The starting design is a 124-residue nanobody modelled against large ribosomal subunit protein eL30 from Candidatus Lokiarchaeota. Every structure and every effect on binding described here is computed, not measured.

Target sequence: MSYKRGQQKLKKRKRTSAKLSFDENKEINVAVKTGKVLLGTKSVLKQLSMGDLKLLILANNAPKQVVDQIKLFNNCLETPVPIFTSKNSSWDLGAVCAKPFWVSTVGILSEGNSSILKVIK

Starting nanobody: EVQLVESGGGLVQPGGSLRLSCAASGRTSNITNMGWYRQAPGKGRELVAGIDSGGTILGYADSVKGRFTISRDNAKNTLYLQMNSLRPEDTAVYYCAFQALRIDDLYVEEVAYWGQGTLVTVSS

This is the structural model for those sequences.
Amino acid sequence: MSYKRGQQKLKKRKRTSAKLSFDENKEINVAVKTGKVLLGTKSVLKQLSMGDLKLLILANNAPKQVVDQIKLFNNCLETPVPIFTSKNSSWDLGAVCAKPFWVSTVGILSEGNSSILKVIK
Amino acid sequence: EVQLVESGGGLVQPGGSLRLSCAASGRTSNITNMGWYRQAPGKGRELVAGIDSGGTILGYADSVKGRFTISRDNAKNTLYLQMNSLRPEDTAVYYCAFQALRIDDLYVEEVAYWGQGTLVTVSS
Repeated sequence: MSYKRGQQKLKKRKRTSAKLSFDENKEINVAVKTGKVLLGTKSVLKQLSMGDLKLLILANNAPKQVVDQIKLFNNCLETPVPIFTSKNSSWDLGAVCAKPFWVSTVGILSEGNSSILKVIK
Repeated sequence: EVQLVESGGGLVQPGGSLRLSCAASGRTSNITNMGWYRQAPGKGRELVAGIDSGGTILGYADSVKGRFTISRDNAKNTLYLQMNSLRPEDTAVYYCAFQALRIDDLYVEEVAYWGQGTLVTVSS
């Protein structure tokens, strides 16, 4: 679907390339491969109390109990960690993380070569 | 704890059909997601089809869309995979998987339960 934008003229591509290039799935995958990330609700909840998380990513179908507990723990922090709800279900988020299972919760400790932190702003 | 038993695998010719069943027993009240995985010889395990506890289909692998249908029967605690128009590349061990919520001390976690697998062979 992003392929449809390939019809732009060369001059237009230079002007819009910065806005066009963000790909949530690519950036999550790059963070998993080159950065330091936690996959899974329990590990993320434990890490919240220890600090150093830069971003929380939730699948769009994360169970209510998971979302509620993530928010509860996060709101107890002096500086809550930004929460980003992915366009992906746990099915797709697992695939994006290159795992053969569903993933509801991702914690970013270090983004590595990824631009995923741009979702915060 | 959840125990899963698959059945319905076997040998079938290309173009044929099979229906896999996965009977779940034990503590099933906290199940969130259910699905089928497969592992072909020499390959990694792949997610084939998924459905949530509310009956919403989570997805199908591209290679099986239009041919496979996931469904469930809550009264029997059974998950199904209807496989139509089978191809030799569908040959694999098929695994049933259920995901459940568990609280371990202070933390909610998502745990997965797996069946033993059932072999599907598609060969002329």

Numbering runs sequentially along each chain, without an antibody scheme. The binder's CDR3 lies across a largely helical surface, where it forms salt bridges to target Lys42, hydrogen-bonds to Thr41 and Gln69, and covers Leu45, Val66 and Phe73. A second, aromatic patch, made of target Trp91, Phe101 and Trp102, meets binder Asn33, Tyr37, Leu47, Leu58 and Gln99. This design is the first incumbent, the best so far, on which each variant is built and against which it is judged.

## Gly59Trp and Ala97Gly

Binder Gly59 in CDR2 grazes target Trp91, and Ala97 in CDR3 grazes Trp102. With both substitutions, predicted binding goes down. The new tryptophan rests against Trp91, but binder Leu58 loses that ring and Leu47 loses Trp102. The added bulk may displace existing contacts, although the two substitutions cannot be separated.

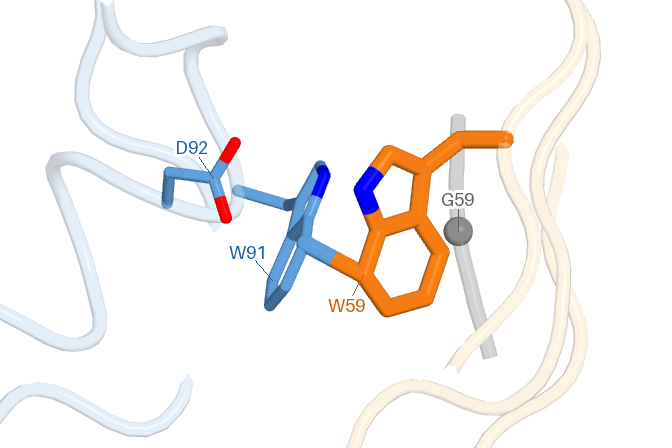
Gly59Trp beside target Trp91 and Asp92, with the old side chain gray, the new one orange and target residues blue. Only one of the repeated predictions is pictured each time, with dashes for its possible hydrogen bonds; the text goes by what most predictions agree on, which may be fewer bonds.

## Gln99Met

Binder Gln99 in CDR3 lies against target Trp102. The modelled interaction of the Gln99Met variant loses strength against the incumbent. Methionine keeps the contact and binder Tyr37 also reaches Trp102, so the contacts do not explain the loss.

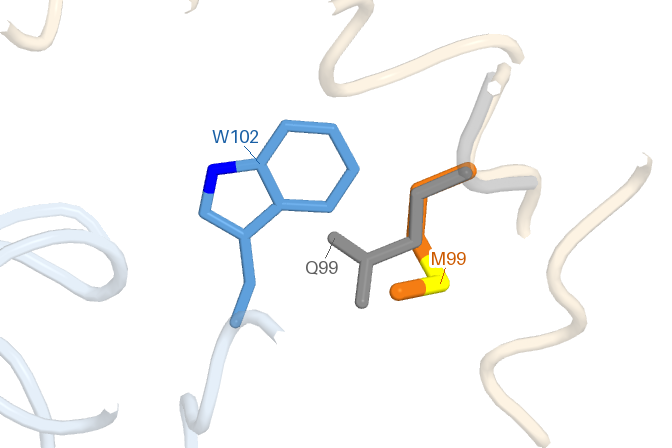
Gln99Met beside target Trp102.

## Gly35Asp

Binder Gly35 in CDR1 only brushes target Trp102. The Gly35Asp variant suffers a large loss of predicted affinity. Aspartate hydrogen-bonds to Trp102, but binder Thr32 parts from target Pro63, and Tyr107 from Lys46. Crowding a carboxylate against the indole probably costs more in fit and desolvation than the bond repays.

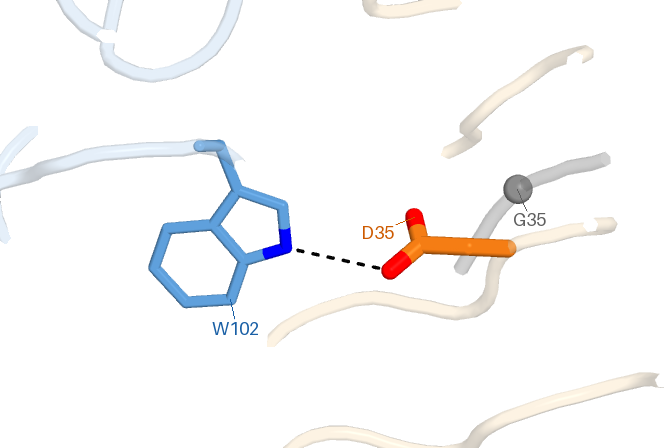
Gly35Asp beside target Trp102.

## Gly35Lys

Gly35Lys puts a long, positive side chain on the same binder position at the edge of target Trp102. Its computed standing is far below the incumbent's. No reliable bound arrangement emerges, so its contacts cannot be read. Since both charges fare badly, lack of room or burial of charge is a likelier cause than the sign.

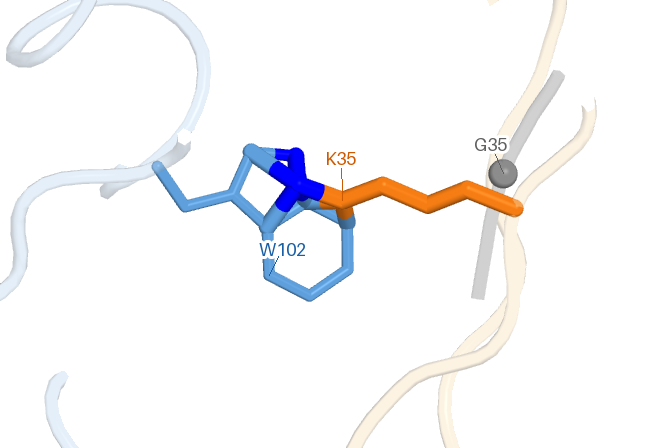
Gly35Lys with target Trp102.

## Leu58Lys and Tyr107His

Binder Leu58 in CDR2 leans on target Trp91, while Tyr107 in CDR3 spans Lys42, Leu45, Lys46 and Phe73. With both substitutions in place, the binder is predicted to underperform the incumbent. Lysine scarcely reaches Trp91, and histidine leaves the tyrosine's site, merely skimming target Gln69. Both patches lose nonpolar cover, and either loss could be responsible.

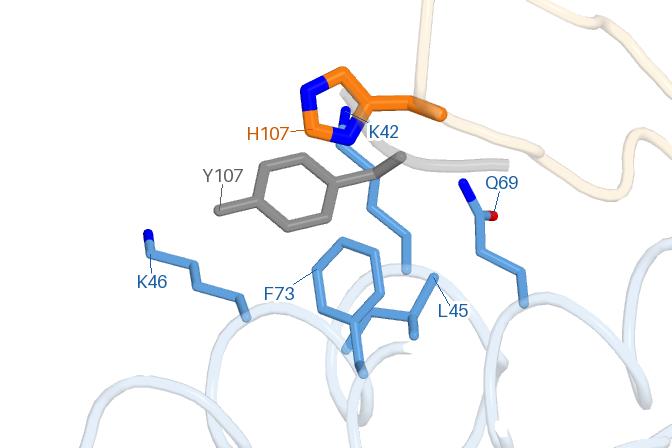
Tyr107His with target Lys42, Leu45, Lys46, Gln69 and Phe73.

## Val108Leu

Binder Val108 in CDR3 contacts target Val66 and Gln69, and its backbone hydrogen-bonds to the latter. Val108Leu sends predicted binding up and is carried forward. Leucine keeps the backbone bond and settles against target Gln65 and Val66. Its extra carbon and more distant branch point probably suit this helical surface better.

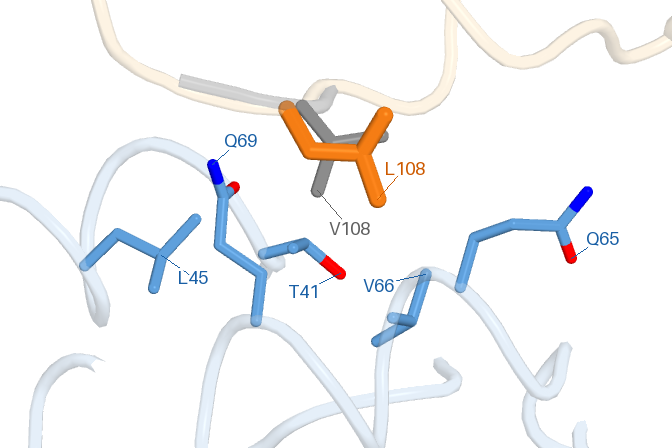
Val108Leu among target Thr41, Leu45, Gln65, Val66 and Gln69.

## Leu101Tyr

Binder Leu101 in CDR3 covers target Pro63 and Gln65. The interaction made by the Leu101Tyr variant is computed to be weaker than the incumbent's. Tyrosine adds a hydrogen bond to Gln65 but gives up Pro63, and binder Asp104 sits less closely against target Lys42. A polar bond that competes with water may be a poor exchange for nonpolar contact with proline.

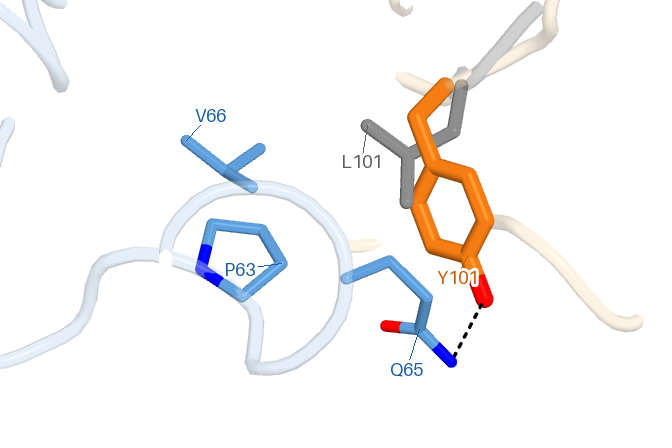
Leu101Tyr beside target Pro63, Gln65 and Val66.

## Gln99Glu and Arg102Glu

In the binder's CDR3, Gln99 touches target Trp102, while Arg102 has no lasting partner. The doubly substituted variant gains predicted affinity and becomes the incumbent. Glu99 stays against the tryptophan and Glu102 remains free. Elsewhere, binder Leu108 gains a main-chain hydrogen bond with the backbone of target Lys42 and side-chain contact with Gln69. Binder Leu101 reaches target Val66, although Glu110 loses its bond to Ser104.

The added negative charge may suit this lysine-rich target, or the loop may seat better. Neither substitution can be credited alone.

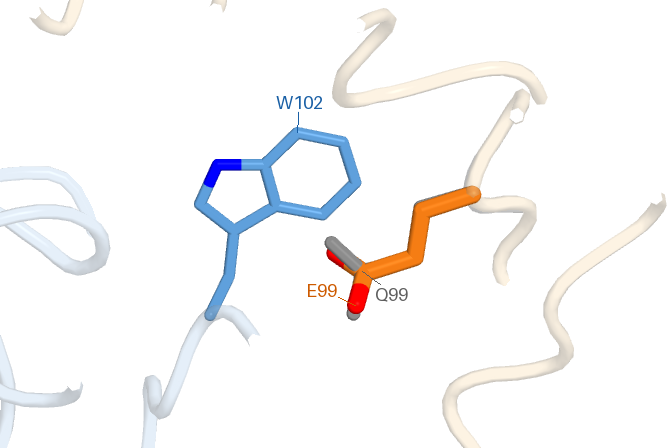
Gln99Glu beside target Trp102.

## Tyr107Gln

Binder Tyr107 still lies across target Lys42, Leu45, Lys46 and Phe73. Set against the incumbent, Tyr107Gln falls far behind in the prediction. Glutamine keeps Leu45 and Phe73 but neither lysine, and the backbone bond from binder Leu108 to target Lys42 disappears. The broad ring probably both covers the lysines' aliphatic stems and steadies the loop, consistent with the earlier histidine variant.

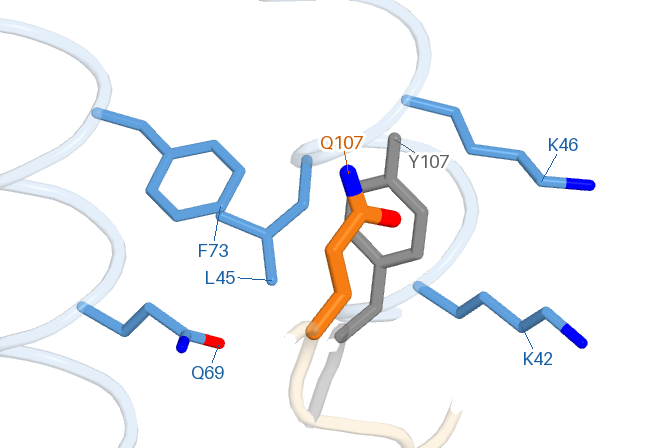
Tyr107Gln with target Lys42, Leu45, Lys46, Gln69 and Phe73.

## Leu108Tyr

Binder Leu108 contacts target Gln65, Val66 and Gln69, with backbone bonds to Lys42 and Gln69. With Leu108Tyr in place, the binder roughly matches the incumbent in predicted binding, and leucine stays. Tyrosine loses Val66 but preserves both bonds and both glutamine contacts, suggesting that the site accepts a ring without rewarding it.

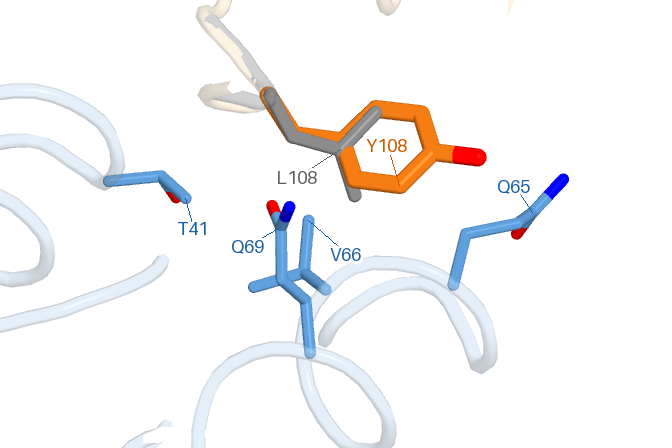
Leu108Tyr among target Thr41, Gln65, Val66 and Gln69.

## Gly59Tyr and Leu106Phe

Binder Gly59 lies at the fringe of target Trp91, and Leu106 in CDR3 bonds to Gln69 through its backbone. Together the substitutions bring computed binding down. Phenylalanine retains that bond and adds no contact. Tyrosine meets Trp91, but binder Leu47 and Leu58 both lose target Trp102. This echoes the disturbance seen with tryptophan at position 59, though neither variant isolates it.

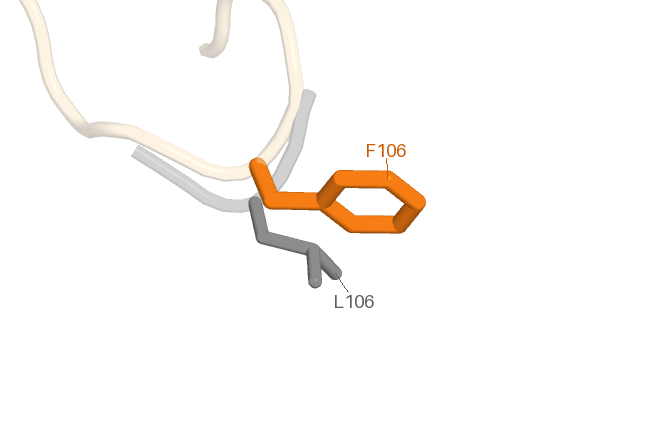
Leu106Phe, with no target residue near enough to be drawn.

## Gly59Asn and Glu110Ser

Binder Gly59 makes only glancing contact with target Trp91, whereas Glu110 in CDR3 hydrogen-bonds to the side chain and backbone of Thr41. The variant's modelled interaction keeps about the strength of the incumbent, which is retained. Asparagine lies against Trp91 and bonds to target Ser89 and Asp92, while serine hardly reaches Thr41. The pose shifts, and binder Asn33 trades target Trp102 for bonds to Asn61. Gains and losses appear to cancel.

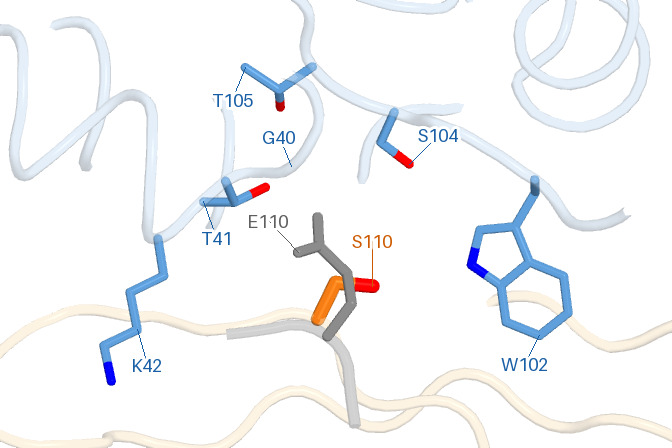
Glu110Ser with target Gly40, Thr41, Lys42, Trp102, Ser104 and Thr105.

## Leu58Ile

In the incumbent, binder Leu58 bridges target Trp91 and Trp102. The Leu58Ile variant loses predicted affinity. Isoleucine keeps only a faint touch on Trp91, binder Leu47 loses Trp102, and the salt bridge from Glu109 to target Lys42 breaks. Since the two side chains are isomers, shape probably matters here as well as hydrophobicity.

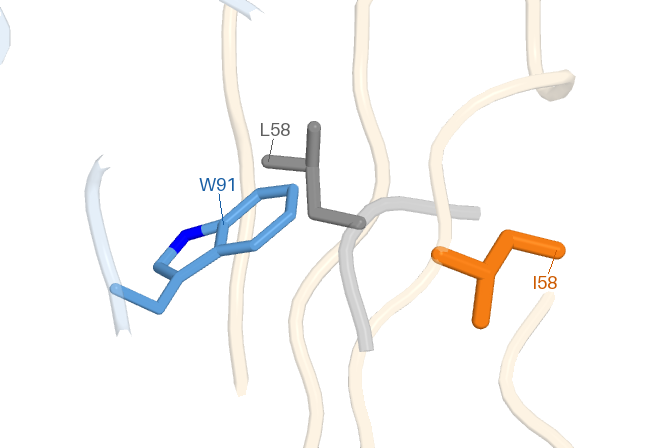
Leu58Ile beside target Trp91, with the old binder superimposed on the new pose.

## Ala112Leu

Binder Ala112, late in CDR3, has no persistent contact with the target. In computed standing, Ala112Leu outperforms the incumbent and replaces it. Leucine reaches target Trp102, while binder Thr32 regains Pro63 and Tyr37 regains its bond to the backbone of Pro100. The longer side chain likely fills vacant space beside the indole without displacing its neighbours.

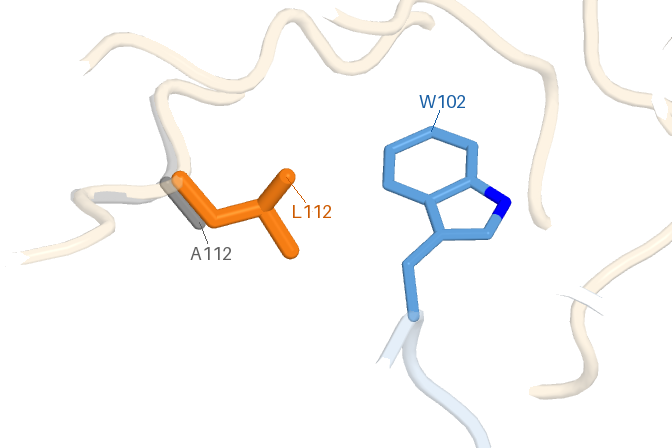
Ala112Leu beside target Trp102.

## Gly35Ala

Gly35Ala adds just a methyl group where the binder's glycine skirts target Trp102. With it in place, the binder is expected to underperform the incumbent. Alanine contacts Trp102, but binder Leu112 loses that ring and Leu108 loses side-chain contact with target Gln69. Taken with aspartate and lysine, this suggests that position 35 has little room for any side chain.

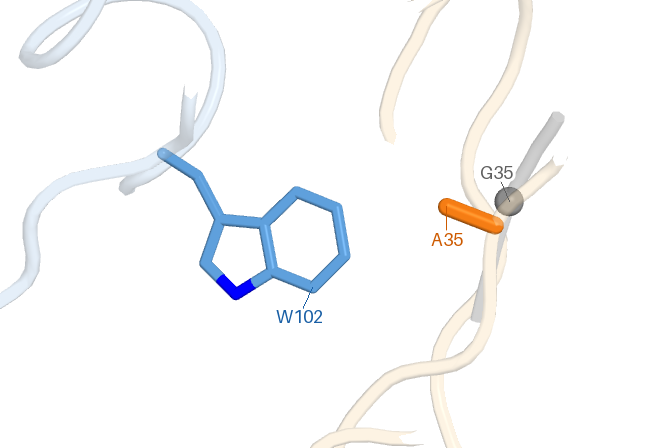
Gly35Ala beside target Trp102.

## The resulting design

The best design carries Gln99Glu, Arg102Glu, Val108Leu and Ala112Leu. Its predicted binding is far better than that of the start, and its interface is modelled with confidence.

Final nanobody: EVQLVESGGGLVQPGGSLRLSCAASGRTSNITNMGWYRQAPGKGRELVAGIDSGGTILGYADSVKGRFTISRDNAKNTLYLQMNSLRPEDTAVYYCAFEALEIDDLYLEEVLYWGQGTLVTVSS

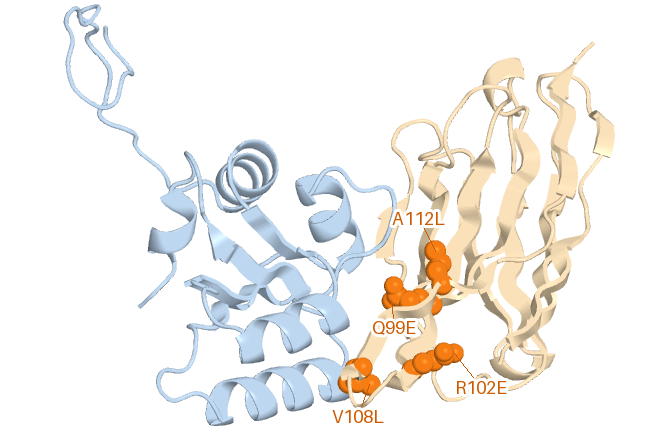
The whole final complex, with the target pale blue, the binder pale orange and side chains that differ from the start as orange spheres.

## What this target favors

On the target's helical surface, the predictions favor a binder with tyrosine at 107, leucine at 101, and leucine or tyrosine at 108, with the CDR3 backbone bonded to target Lys42 and Gln69. They also favor glutamates at binder positions 99 and 102, tested only as a pair. Around target Trp91 and Trp102, they favor aliphatic cover from binder Leu58 and Leu112, alongside the unvaried Leu47, with glycine left at 35.

The predictions argue against a side chain at binder position 35, especially a charged one, and against a smaller polar residue at 107, tyrosine at 101, methionine at 99 or isoleucine at 58. Large aromatics at 59 are suspect too, though less certainly. Here a new contact tends to help when the existing cover of the tryptophans survives it.